# A nanobody against the helix and strands of an Lrp/AsnC regulator

A glutamate projects from a helix on this target, an Lrp/AsnC family transcriptional regulator from Gammaproteobacteria, and puts a negative charge beside a run of greasy side chains. That helix and the neighbouring β-strands made up the site for a nanobody. All structures and binding outcomes here were computational predictions, and none was measured.

Target sequence: MGDVSLVNPELTGNKLTLLVSVEMERDRKDLYDAFKRVISQAAEVRHCYQITGNYDFMMVVTVPDIQAYESFVDRVLHTEANIRKFQTSVSLRTVKSSTEIPLSQ

Starting nanobody: QVQLQESGGGLVQPGGSLRLSCAASGDTFSLIFRGWYRQSPGKQRELVATIISGGITQHVYSVKGRFTISRENAKNAWYLQMNSLKPEDTGVYYCHAFGRFGRASWGQGTQVTVSS

The two are predicted to dock like this:
Amino acid sequence: MGDVSLVNPELTGNKLTLLVSVEMERDRKDLYDAFKRVISQAAEVRHCYQITGNYDFMMVVTVPDIQAYESFVDRVLHTEANIRKFQTSVSLRTVKSSTEIPLSQ
Amino acid sequence: QVQLQESGGGLVQPGGSLRLSCAASGDTFSLIFRGWYRQSPGKQRELVATIISGGITQHVYSVKGRFTISRENAKNAWYLQMNSLKPEDTGVYYCHAFGRFGRASWGQGTQVTVSS
């Protein structure tokens, strides 16, 4: 099972949504603030959260294709000296996405 | 830590077909994108086709439905079936993989020449 191919999707069309977890090397406020500034100005990043646990940041990145993602990674992540590692997951399917205000607020 | 090896390139007449194969070895479980790029003389390397881990859909840059990418999980291999080849498809074709840790891997390239 499992192999799926597309023979020529148009350049416009399905975008990639990537979930990126980032672990920082040093716990220095100035380095974290510098990284946050870079992320704030990156148009590809739709959301970025500083989180607890084994990673320091989680972000949602939207790009048209893998070539655009590699460019983003080279420009934003590989240039960041304080990143110890990062991990990319591809969103295969949106199961739920909501912008509505919950009734129980 | 992923090595990629292409095969299947060659000389073919216009209208002909070729099937490129990419065999991967090493830490292939980390890969999330597998694909093909090409580079024509004097041009930048461009994405041709990609297939995503999880196996359902991906963006394919190719010429008007003439190329098909496919994957064979059991062999850590993926393929580019190229039909109705034209002289403008001439170039070096590279298999490409991109891992969850942000690392790209490339093959050495295989020449595809479409001419009479």

Numbering runs sequentially along each chain and follows no antibody scheme. The glutamate is the target's Glu70, and in the starting model it accepted hydrogen bonds from the nanobody's Tyr37 and His96. The nanobody's Phe33, in CDR1, lay against the target's Leu16, Leu18, Ile66 and Val90, while Phe98, in CDR3, covered the helix.

Each candidate was built from the reference, the best design up to that point, and compared with it. Mutations always refer to the nanobody.

## CDR2 and the rim of the site

T57I left computed binding about where it was. This CDR2 threonine had only grazed the target's Leu6, and isoleucine grazed Asn8 instead, while the nanobody's Ile32 lost contact with the target's Val90. A greasier side chain apparently had little to bury itself against here.

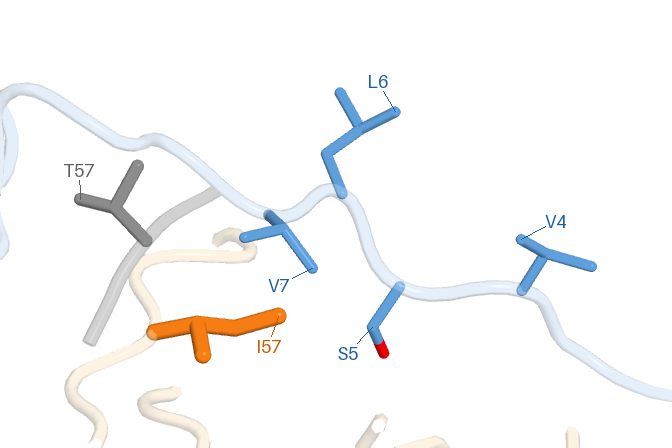
T57I near target Val4 to Val7, with the old side chain in gray, the new one in orange and target residues in blue. Throughout, dashed lines are the polar contacts of just the one model drawn; the description keeps to bonds found in a majority of the models.

With I51T+S53A+I56L+A104L, computed binding went down. The mutated CDR2 residues made glancing contact at most, before and after. In CDR3, Leu104 leaned on the target's Glu70 more than alanine had, but the nanobody shifted and its Phe33 came away from the target's Leu16. Trading a hydrophobic contact for one against a charged residue may have been a poor exchange.

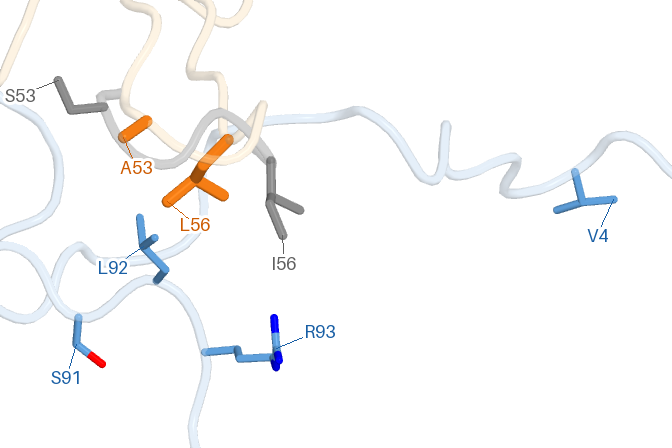
I56L and S53A near target Ser91, Leu92 and Arg93.

## CDR3 and CDR1 along the helix and strand

T50K+T57I+F98L+R100K sent computed binding sharply down, and no reliable binding mode emerged. Thr50 in CDR2 had rested on the target's Ile66, Phe98 on Ile66, Tyr69 and Glu70, and Arg100 on Gln87. A charge beside Ile66 and the loss of a broad ring over the helix were both plausible causes, but they could not be separated.

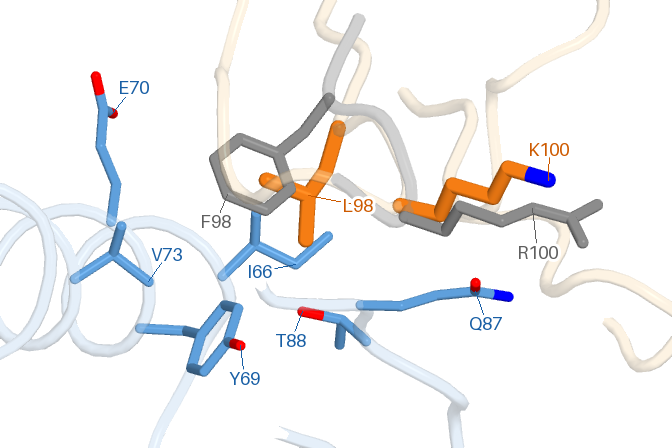
F98L and R100K with target Ile66, Tyr69, Glu70, Gln87 and Thr88.

G102D lowered computed binding. This CDR3 glycine had hydrogen-bonded to the target's His78 through its backbone. Aspartate also bonded to His78 and pressed against it and Phe86, and the nanobody's Tyr61 gained a backbone bond to the target's Glu10. The added contacts did not explain the decline; perhaps the loop needed glycine's flexibility, or the carboxylate was costly to pull out of water.

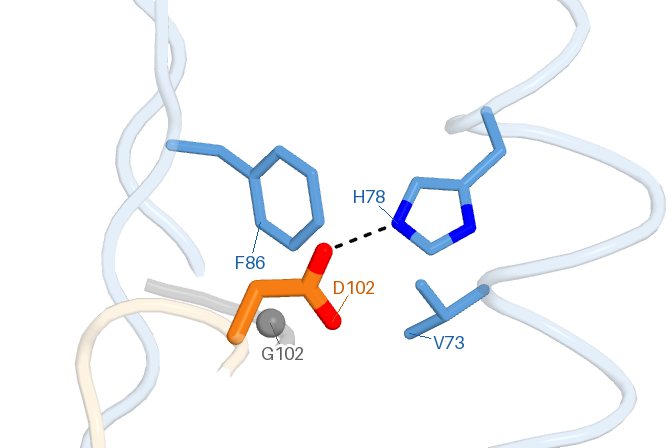
G102D beside target Val73, His78 and Phe86.

Computed binding held steady with I32L. In CDR1, leucine sat on the target's Thr88 and Val90 just as isoleucine had, suggesting that this patch of strand accepted either shape of aliphatic side chain.

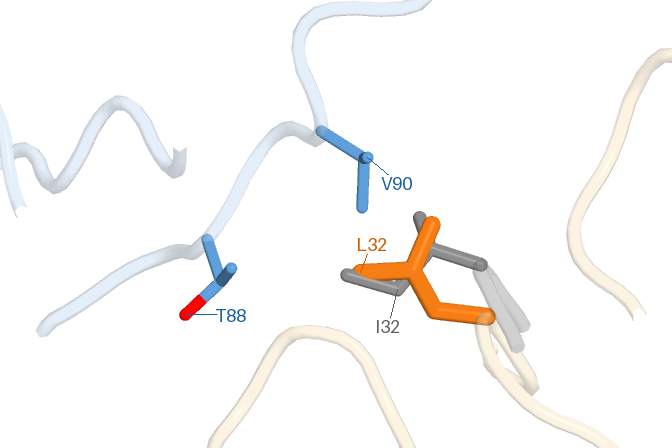
I32L against target Thr88 and Val90.

For I32K+I56L+R100D+F101Q, computed binding fell steeply and the nanobody changed position. Lys32 left the target's Val90 and only brushed Thr88, Gln101 gave up phenylalanine's contact with Gln87, and position 56 stayed clear of the target. Asp100 added hydrogen bonds to Gln87 and Thr88, but these probably could not make up for the hydrophobic contact lost on the strand.

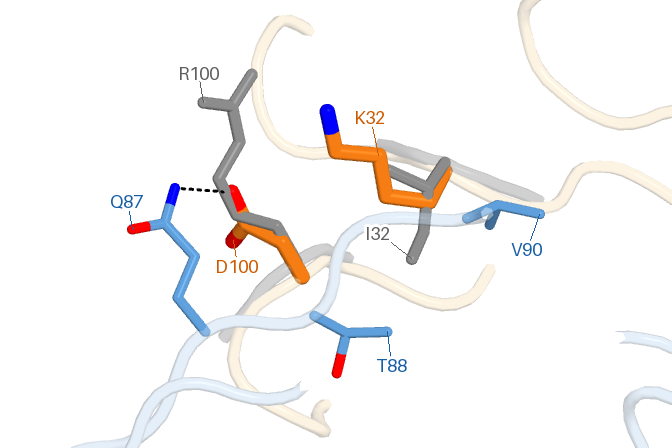
R100D and I32K with target Gln87, Thr88 and Val90.

## CDR2 and CDR3 across the sheet

I52T+T57Y+F98S+G102Y brought a large drop in computed binding and left the nanobody without a dependable placement. Ile52 in CDR2 had covered the target's Val90 and Phe98 the helix, and both became small and polar. Bulky rings also replaced the peripheral Thr57 and the glycine next to the target's His78. Any of these might have contributed.

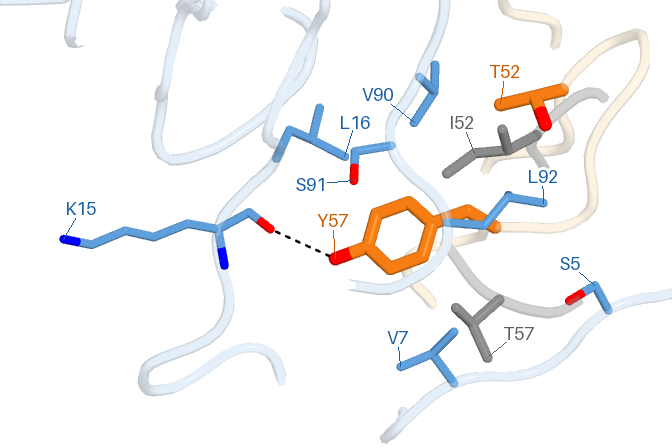
T57Y and I52T near target Ser5, Val7, Leu16, Val90 and Leu92.

S53I+I56G+R100Q+F101Y made no real difference to computed binding, although the nanobody moved. Gln100 kept arginine's backbone pairing with the target's Thr88 and added a hydrogen bond to Gln87, as two amides readily can. Tyr101 lay on Gln87 as phenylalanine had. In CDR2, position 53 still only skimmed the target's Leu92, and position 56 remained out of reach.

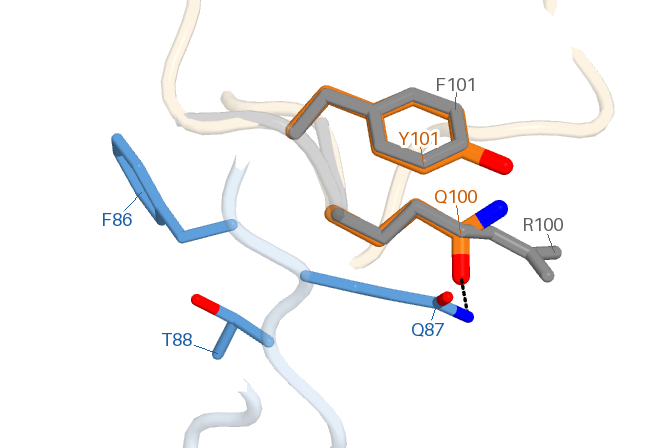
R100Q and F101Y beside target Phe86, Gln87 and Thr88.

Under I51P+I52F+I56V+R100S, computed binding went far down, with no trustworthy model of the complex. Ile51 and Ile56 had offered little or no contact, but proline removes a backbone hydrogen-bond donor and could have distorted CDR2. Phenylalanine may also have crowded Ile52's spot on the target's Val90, and serine offered less to lay against Gln87 than arginine had.

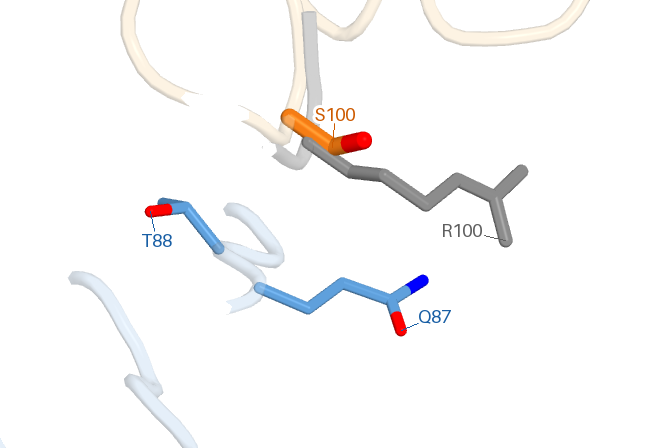
R100S next to target Gln87 and Thr88.

G54S+T57I+F98Y+R100Q raised computed binding and became the reference. Ser54 in CDR2 settled on the target's Leu92, which glycine had hardly reached. Tyr98 kept an aromatic ring over Ile66, Tyr69 and Glu70, Gln100 again bonded to Gln87, and Ile57 made no lasting contact.

The nanobody shifted, losing Ile32's contact with the target's Val90 and Gly102's bond to His78. Since T57I and R100Q had each appeared in a neutral candidate, Ser54 or Tyr98 may have mattered more, though neither was tested alone.

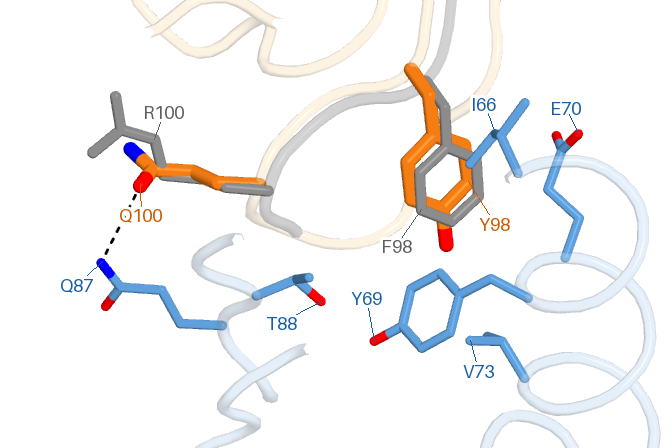
F98Y and R100Q with target Ile66, Tyr69, Glu70, Gln87 and Thr88.

## CDR1 and the groove between helix and sheet

Computed binding dropped heavily with F33L+I52L+S54T+A104V, and no convincing complex formed. Phe33 had bridged the target's Leu16, Leu18, Ile66 and Val90, a span that the smaller leucine might not fill. The other mutations reshaped side chains that had met Val90 and Leu92 or skirted Glu70, so the cause remained uncertain.

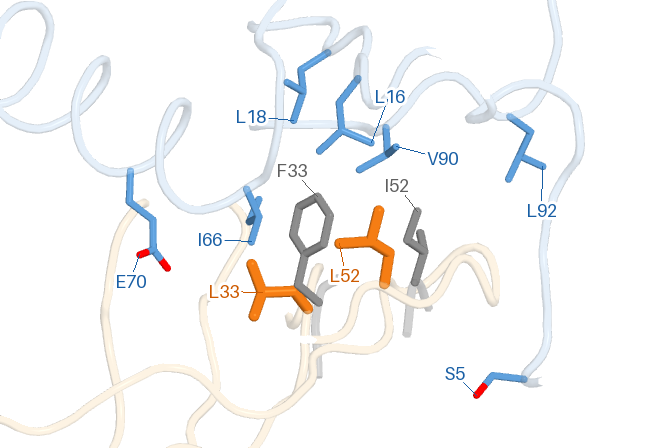
F33L and I52L among target Leu16, Leu18, Ile66, Val90 and Leu92.

F33W pushed computed binding up and was carried forward. Tryptophan kept phenylalanine's contacts with the target's Ile66 and Val90, exchanged Leu16 and Leu18 for Tyr69 and Glu70, and hydrogen-bonded to Glu70. Indole seemed well suited to a greasy groove edged by an acid, since it combines a wide nonpolar face with an NH donor.

As the nanobody resettled, Ile32 regained the target's Val90 and Gly102 regained His78. In the framework, Tyr37 lost its bond to Glu70, and Leu47 lost its contact with Asp65 and a backbone bond to Gln67.

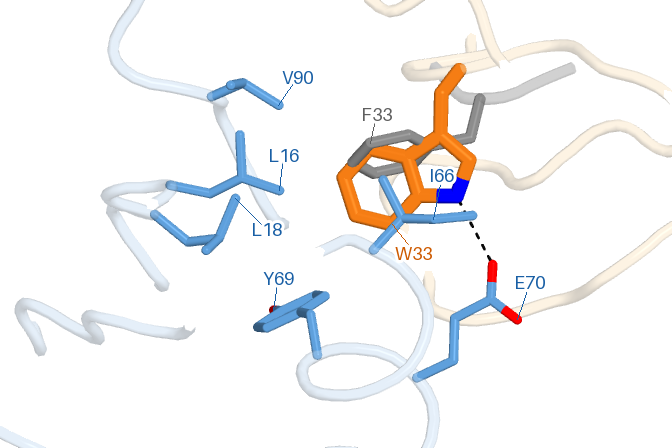
F33W among target Leu16, Leu18, Ile66, Tyr69, Glu70 and Val90.

W33L+S53L+F101H+G102T cut computed binding severely, leaving no credible binding mode. Leucine could supply neither Trp33's ring nor its bond to the target's Glu70. Position 53 had been marginal, but the CDR3 mutations also altered the ring on Gln87 and the glycine at His78, so position 33 was only one suspect.

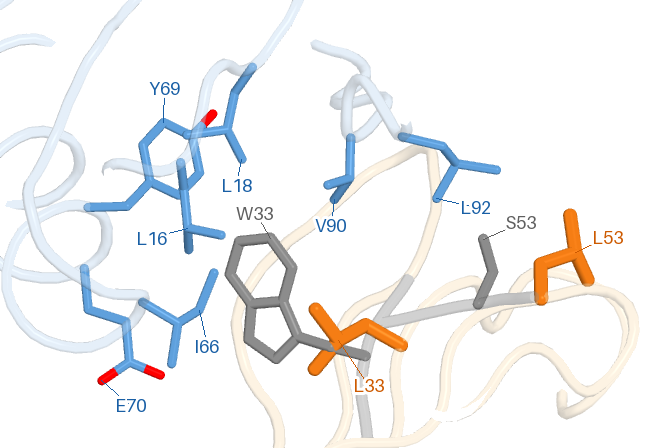
W33L and S53L near target Leu18, Ile66, Glu70, Val90 and Leu92.

## The strand around Val90

I32L, now next to Trp33, left computed binding essentially unchanged. The nanobody moved, yet leucine again matched isoleucine's contacts with the target's Thr88 and Val90.

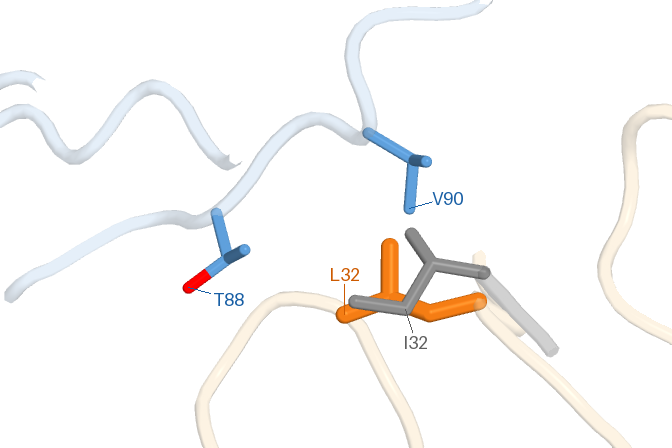
I32L beside target Thr88 and Val90.

With I32L+S53I+I56A+G99S, computed binding went up, making this the new reference. Ile53 lay on the target's Val90, whereas serine had only skimmed Leu92, and the nanobody's Trp33 and Ile52 both came off Val90. Leu32 preserved the earlier contacts, Ala56 gave up one that Ile56 had by then formed with Leu92, and position 99 in CDR3 still made no steady contact.

Isoleucine against valine was a plausible source of the gain. However, S53I had also been part of a neutral candidate, where it did not reach Val90, so any benefit probably depended on its surroundings.

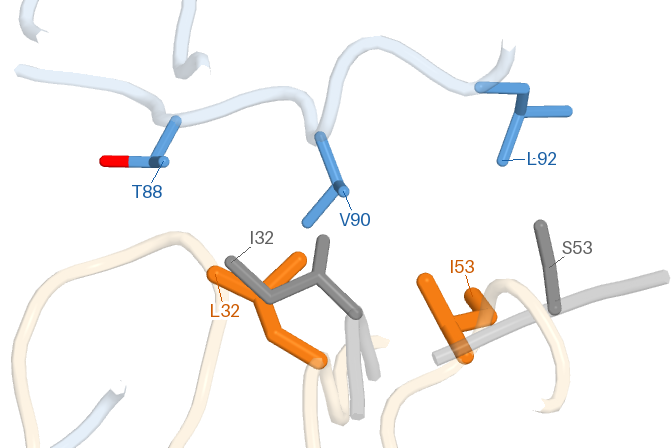
I32L and S53I with target Thr88, Val90 and Leu92.

## Side chains facing the helix

S54T+Y98L+F101I+G102Q drove computed binding far lower, and the nanobody could not be placed with confidence. Ser54 had been only just in touch with the target's Leu92. The larger changes were in CDR3, which lost the Tyr98 ring from Tyr69 and Glu70, the Phe101 ring from Gln87, and the glycine at His78. Each had also been replaced in earlier losing candidates.

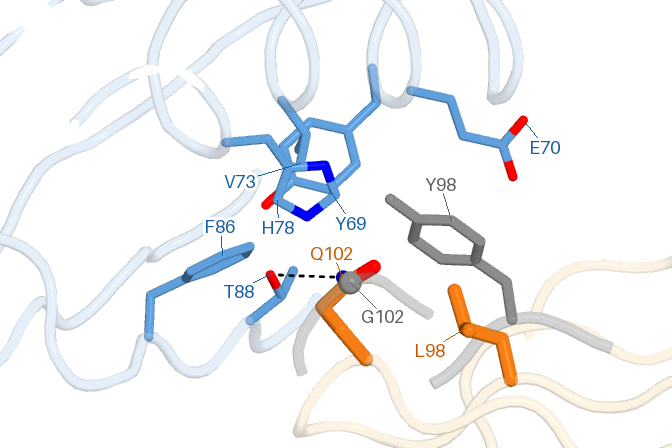
G102Q and Y98L near target Tyr69, Glu70, His78 and Phe86.

W33Y+T50W+Q58M+H59R took computed binding down. Tyr33 still bonded to the target's Glu70 and added a bond to the backbone of Ile66, but it lost tryptophan's contacts with Leu18 and Tyr69. In CDR2, Trp50 extended from Ile66 to Asp65, Met58 abandoned glutamine's hold on both, and the formerly peripheral position 59 bonded to the backbone of Leu92.

The nanobody shifted, bringing Leu32 onto the target's Ser89 and Ile57 onto Leu92, but pulling Ile52 off Leu16 and Ile66, and Ile53 off Val90. The new hydrogen bonds apparently did not offset the looser hydrophobic centre.

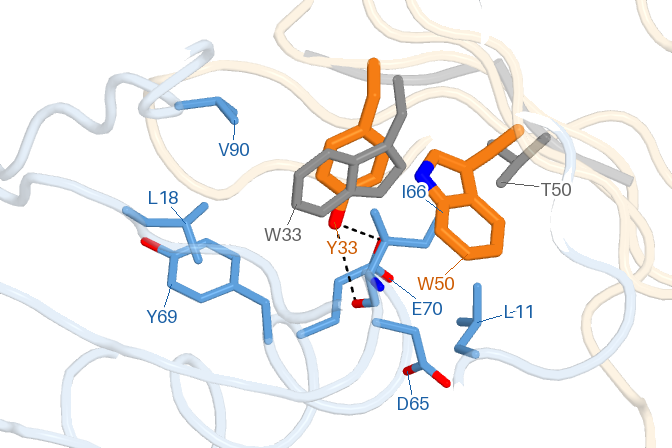
W33Y and T50W near target Leu18, Asp65, Ile66, Tyr69 and Glu70.

## What this target wants

The best design overall carried I32L+F33W+S53I+G54S+I56A+T57I+F98Y+G99S+R100Q. Its computed binding was far above that of the starting nanobody, and its interface was predicted with confidence.

Final nanobody: QVQLQESGGGLVQPGGSLRLSCAASGDTFSLLWRGWYRQSPGKQRELVATIIISGAIQHVYSVKGRFTISRENAKNAWYLQMNSLKPEDTGVYYCHAYSQFGRASWGQGTQVTVSS

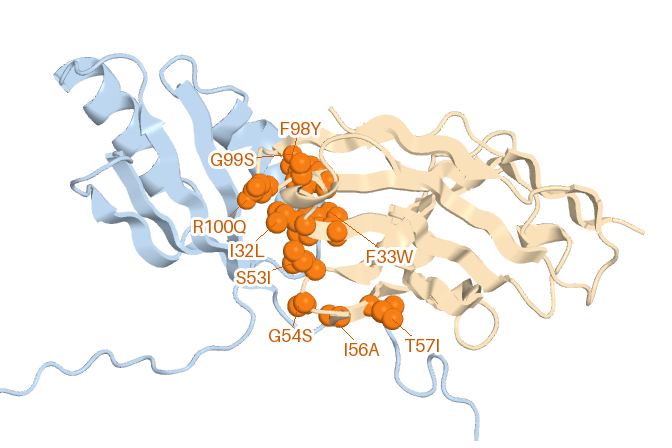
The final complex, with the target in pale blue, the nanobody in pale orange and side chains that differ from the start as orange spheres.

The predictions favored aromatic rings against the target's helix. The clearest case was tryptophan at nanobody position 33, which helped on its own and ended up against Leu18, Ile66 and Tyr69 with a hydrogen bond to Glu70. Position 98 suited tyrosine or phenylalanine. Leucine at either position, or serine at 98, appeared only in heavy losses, though always alongside other mutations.

Around those rings, the models favored aliphatic side chains: leucine or isoleucine at 32 for the target's Thr88 and Val90, isoleucine at 52 for Leu16 and Ile66, and isoleucine at 53 for Val90. The nanobody's Thr50 and Gln58 completed the cover over Ile66. In CDR3, glutamine at 100 bonded to the target's Gln87 and paired its backbone with Thr88, an aromatic residue at 101 lay on Gln87, and glycine was preferred at 102, beside His78.

The predictions argued against giving position 102 a side chain and, less directly, against placing lysine on Ile66 or Val90, putting proline in CDR2 at 51, or shrinking the central rings. Extra hydrogen bonds did not reliably raise computed binding, and the single mutation that did raise it delivered its bond from a large ring seated in the hydrophobic groove.